The binder covers a broad face of β-strands, and the loops along its edges, on a MORN repeat variant from Variovorax. Aromatic side chains run across this surface, with arginines and glutamates among and around them. The binder is a helical minibinder of 93 residues.

Target sequence: MAESAARGPSCGASAVMSWTAYSRPTLRSHHQPSMPIDAELNIAEIPYESGAIRFRYARVMAPDRTRWIRHGLFVAYHENGTVASEGQYVDGKEDGPWRDLHPNGQPAAEGRYSAGRQVGAWRFWKPDGTQEPIADYGE

Starting binder sequence: MSRDDDLDDVSDEELMNILDVLTRPSKVNPEFVEKFLQVRDQFEAARGDPEARRKAVKALKAVLKEAASNPEAFKEARERLKGMKIERYLESL

Every structure and binding outcome here is predicted, and none is measured.

At the start, the binder's helix 2 lies along target F55, Y57 and R70, and the following loop reaches target W98, W122 and F124. Binder R40 pairs with target E94, and binder R88 with target E49. Each round changes the baseline, meaning the best binder so far.

## Round 1: N17->M/K82->W

When N17->M/K82->W is introduced, predicted binding is essentially unchanged. In helix 2, N17 rests on target F55 and hydrogen-bonds to target R70. Methionine gives up that bond but lies against target F55, Y57 and R70, so packing may compensate. Loop residue 82 keeps its backbone hydrogen bond to target R54 and adds a bond to target E79. Neither change is kept.

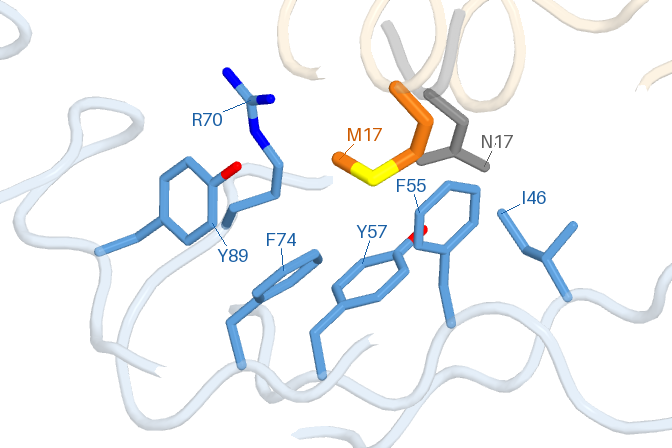
N17->M near target F55, Y57 and R70, with the old side chain gray, the new one orange and target residues blue. In every panel, a dashed line is a polar contact in that particular model; the text goes by what most predictions agree on, which may be fewer bonds.

## Round 2: N17->E

Our model suggests that N17->E hinders recognition of the target. Glutamate touches target I46 and F55 but loses the hydrogen bond to target R70. Methionine also lacks that bond, so the likelier cost is a charge placed against nonpolar side chains. N17 stays.

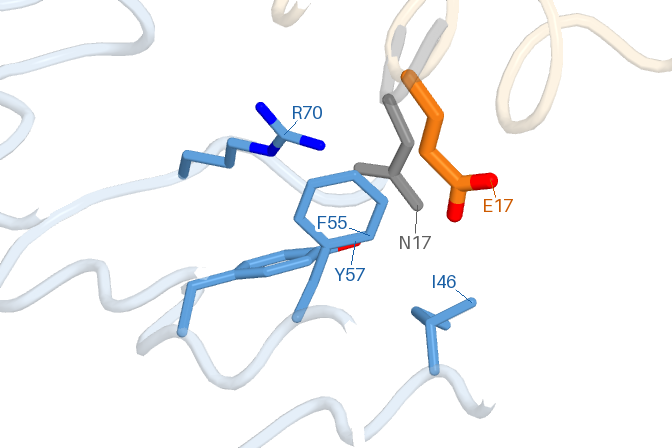
N17->E among target I46, F55, Y57 and R70.

## Round 3: V21->D

With V21->D, the binder is predicted to outperform the baseline. This helix 2 position trades contact with target F55 for a salt bridge to target R54, and the charge pairing plausibly explains the gain. Elsewhere, binder M84 gains contact with target Y48, while binder R24 loses its hydrogen bond to target Y113. D21 joins the baseline.

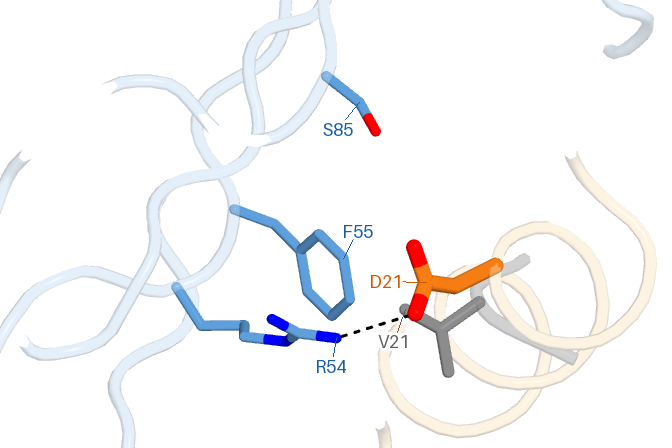
V21->D beside target R54, F55 and S85.

## Round 4: M16->D

The binder is altered by M16->D, and its predicted grip loosens. Both side chains only graze target R70, so the contacts do not explain the result. M16 remains in helix 2.

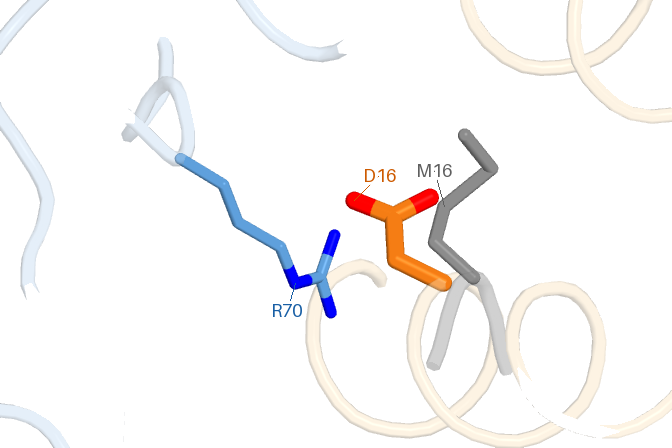
M16->D near target R70.

## Round 5: L37->W

When L37->W enters the baseline, predicted binding is greatly weakened. L37, in helix 3, has no stable contact with the target. Tryptophan reaches target G116 and R117, but binder E14 and N17 lose their packing against target I46 and Y57. The bulky double ring may nudge helix 2 away from its seat, and the change is dropped.

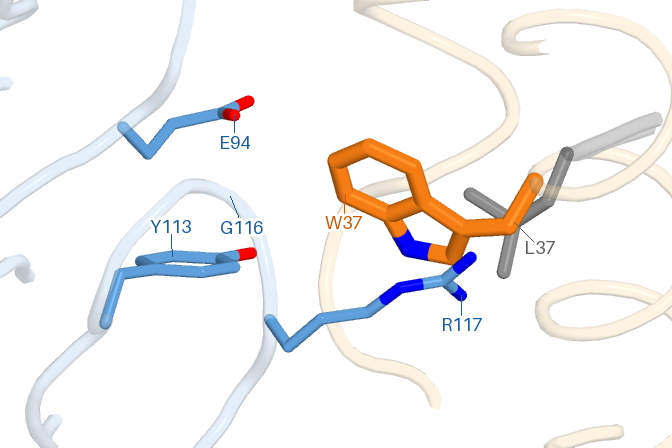
L37->W near target Y113, G116 and R117.

## Round 6: D9->N/K27->E

Our model suggests that D9->N/K27->E severely hinders recognition. Position 9, in helix 1, makes no lasting target contact in either form. In the loop, K27 brushes target F124, whereas E27 brushes target H78 as the whole binder shifts and binder N17 loses hold of target Y57. The charge reversal may drive the shift, but the two changes are not separated. Both are discarded.

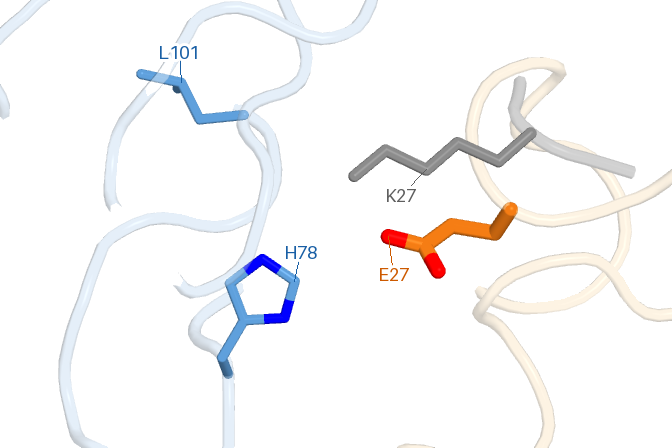
K27->E near target H78 and L101, with the old binder laid onto the new pose.

## Round 7: E14->Q/P25->I

Carrying E14->Q/P25->I, the binder is expected to fall far below the baseline. Beforehand, E14 in helix 2 touches target I46, and loop residue P25 sits against target W122 and F124. The variant cannot be placed reliably, so its contacts are unknown. Proline stiffens loops and stacks well on aromatic rings, making its loss a plausible but unisolated cause. The baseline stands.

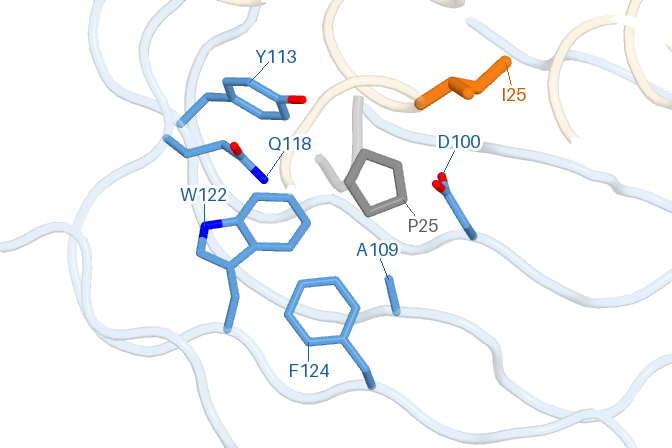
P25->I near target W122 and F124, with the variant laid onto the earlier design's pose.

## Round 8: R24->F/M84->E

The binder receives R24->F/M84->E, and its modelled grip loosens sharply. Both positions lie in loops. R24 forms a salt bridge with target E94, hydrogen-bonds to target Y89 and lies on target F74 and W98, while M84 rests against target Y48 and R54. No trustworthy binding arrangement emerges for the variant. Phenylalanine cannot supply arginine's polar bonds, and glutamate is a poor substitute for a greasy methionine, so either could be responsible. Neither is kept.

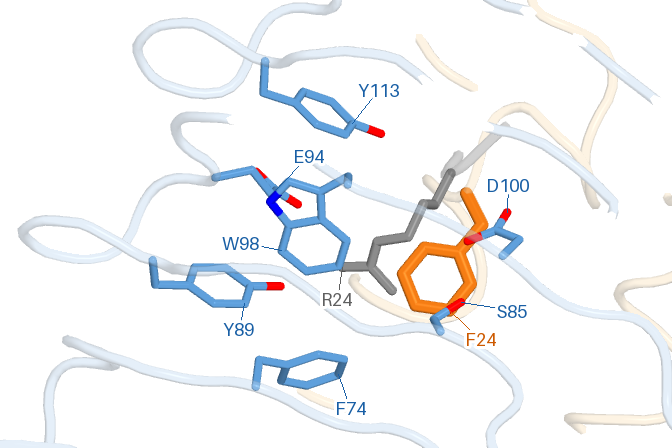
R24->F among target F74, Y89, E94 and W98.

## Round 9: D20->Y/R47->T

When D20->Y/R47->T is introduced, predicted binding improves. In helix 2, D20 pairs with target R70 and hydrogen-bonds to target Y89, but sits near the negative charge of target E94. Tyrosine instead nestles among target F55, F74, S85 and W98, hydrogen-bonding to the last two. In a loop, T47 keeps contact with target R67 without setting one positive charge against another.

Binder D41 also gains a salt bridge to target R117. Aromatic packing and relief of repulsion may both contribute, and both changes enter the baseline.

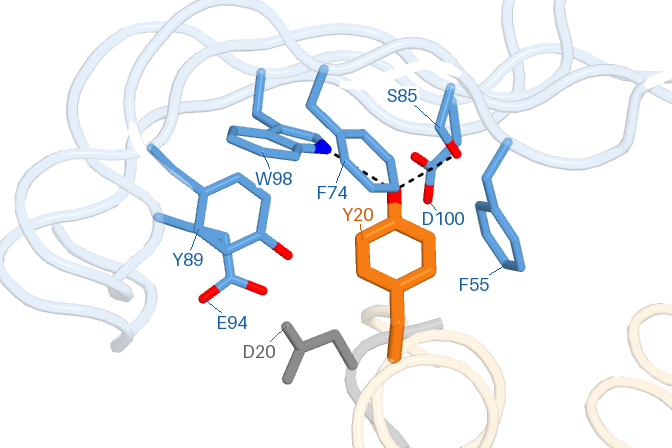
D20->Y among target F55, F74, S85, E94 and W98.

## Round 10: L37->Y/R88->S

Our model suggests that L37->Y/R88->S strongly impairs recognition. L37 by now leans on target R117, and tyrosine keeps that contact while adding a hydrogen bond to target Y113. In helix 6, serine forfeits the salt bridge from R88 to target E49, and nearby binder M84 and K85 lose contacts too. That end of the interface may have lost an anchor. The pair is dropped.

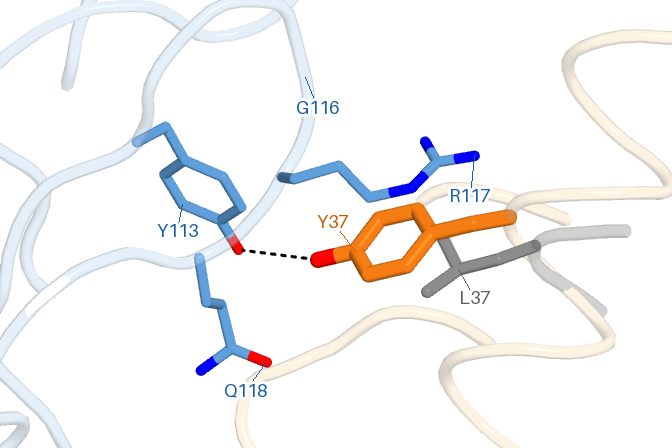
L37->Y beside target Y113, G116, R117 and Q118.

## Round 11: M16->D/Y20->F

With M16->D/Y20->F, the binder is computed to outperform the baseline. F20 retains the packing against target F55, F74, S85 and W98 without tyrosine's hydrogen bonds, suggesting that the ring matters more than the hydroxyl. Position 16 still only skims target R70. Since M16->D alone is unfavorable in round 4, phenylalanine is the likelier contributor, though that comparison uses a different baseline. Both changes carry forward.

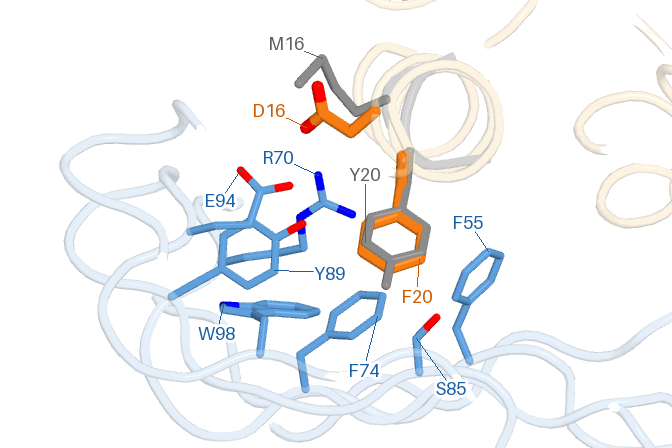
Y20->F and M16->D with target F55, R70, F74, S85 and W98.

## Round 12: K82->Y

The binder is altered by K82->Y, which loosens its predicted hold. Loop residue K82 has only glancing contact with target Y48. Y82 makes a backbone hydrogen bond to target R54, but binder D21 loses its salt bridge to that arginine, and binder G83 its backbone bond to target E49. The new contact seems to come at the expense of its neighbors, and K82 stays.

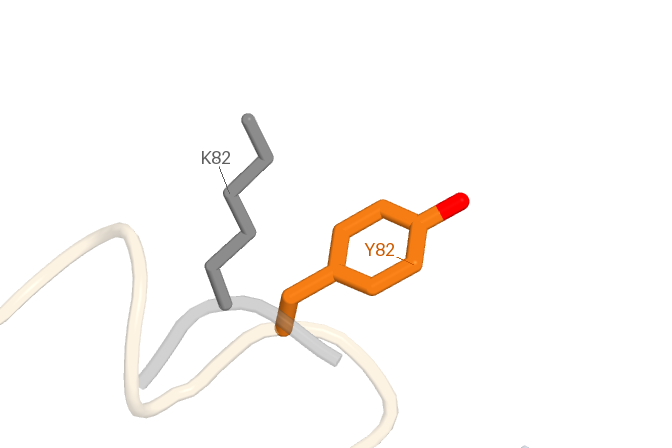
K82->Y, with no target residue close enough to be drawn.

## Round 13: D21->E/R40->W

When D21->E/R40->W is introduced, predicted binding weakens. E21 preserves the salt bridge to target R54 and adds contact with target F55. In helix 3, tryptophan gives up R40's salt bridge to target E94 and its hydrogen bond to the backbone of target G116, making only faint contacts in return. That loss looks like the larger cost, although neither change is tested alone. Both are set aside.

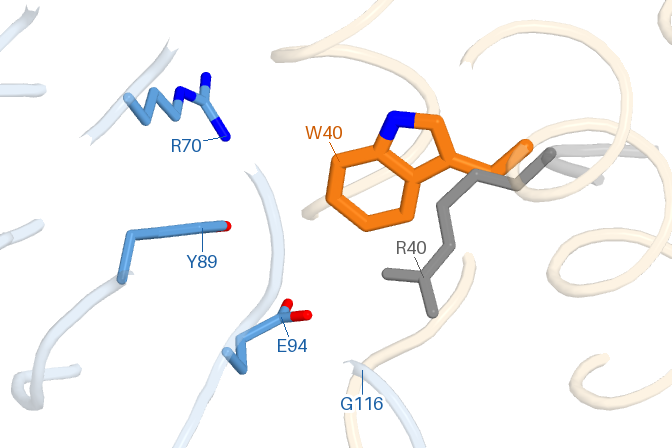
R40->W near target R70, Y89, E94 and G116.

## Round 14: F20->N

Our model suggests that F20->N hinders recognition. Asparagine still touches target F74 and hydrogen-bonds to target Y89, but no longer reaches target F55, S85 or W98. A small polar side chain apparently cannot replace a ring in this aromatic patch, so F20 remains.

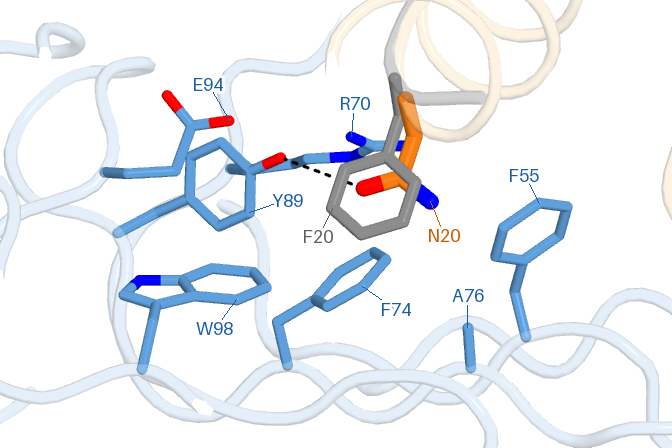
F20->N among target F55, F74, Y89 and W98.

## Round 15: L37->Y

With L37->Y alone, the binder is predicted to perform like the baseline. Tyrosine stays against target R117 and adds packing and a hydrogen bond to target Q118, with no clear benefit, so L37 is retained. This points to R88->S as the probable source of the loss in round 10, although the baseline has since changed.

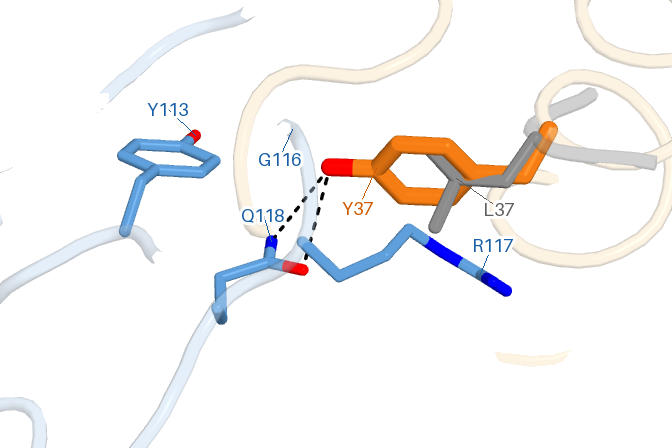
L37->Y with target Y113, G116, R117 and Q118.

## Round 16: K27->R/T47->R

The binder takes on K27->R/T47->R, and its predicted grip stays about the same. K27 touches target F124 and hydrogen-bonds to the backbone of target P133, whereas R27 lies along target F124, E132 and P133. R47 restores fuller contact with target R67, together with the like-charge pairing, and binder E44 loses its salt bridge to target K93. Gains and losses may cancel, and the baseline stands.

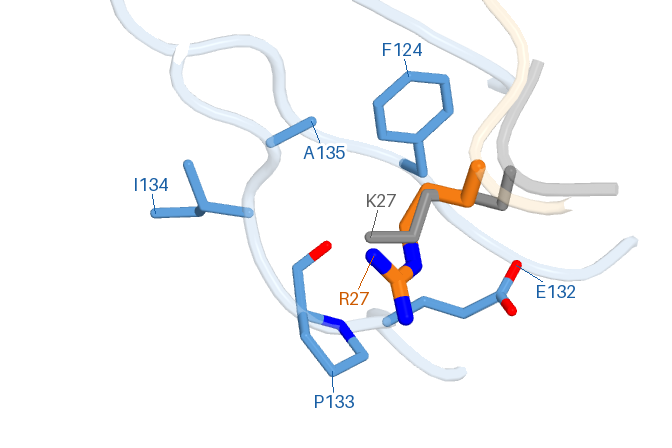
K27->R beside target F124, E132 and P133.

## What the target wants

The best design is the one from round 11. It carries M16->D/D20->F/V21->D/R47->T relative to the start and is predicted to bind far better, with a confidently modelled interface.

Final binder sequence: MSRDDDLDDVSDEELDNILFDLTRPSKVNPEFVEKFLQVRDQFEAATGDPEARRKAVKALKAVLKEAASNPEAFKEARERLKGMKIERYLESL

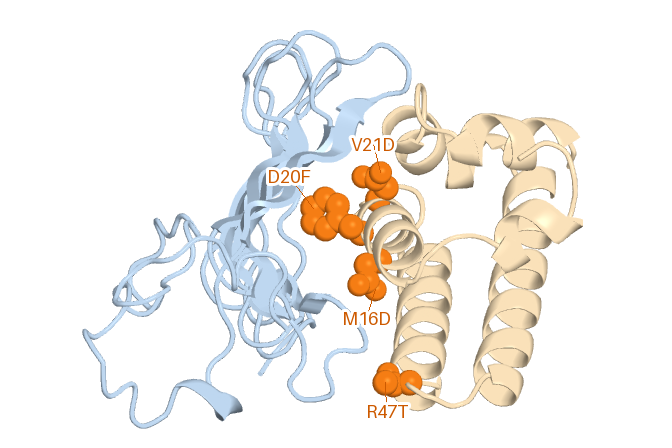
The whole final complex, with the target pale blue, the binder pale orange and side chains that differ from the start as orange spheres.

The predictions favor an aromatic ring at binder position 20, against target F55, F74 and W98, and an acidic side chain at 21, facing target R54. On the same helix, binder E13 pairs with target R59, and position 17 appears to prefer an uncharged residue.

They also favor keeping binder R24 and R40 at target E94, binder R88 at target E49, binder P25 on target W122 and F124, binder M84 on target Y48, and a positive side chain at binder position 27. The evidence for these comes from paired changes and is less certain. Likewise, binder D16 and T47 are carried along with no demonstrated benefit of their own.

The predictions argue against glutamate at binder position 17, a small polar residue at 20, tryptophan at 37 and tyrosine at 82. Added bulk is favored in the target's aromatic patch, while around it the safer course is to preserve complementary charges.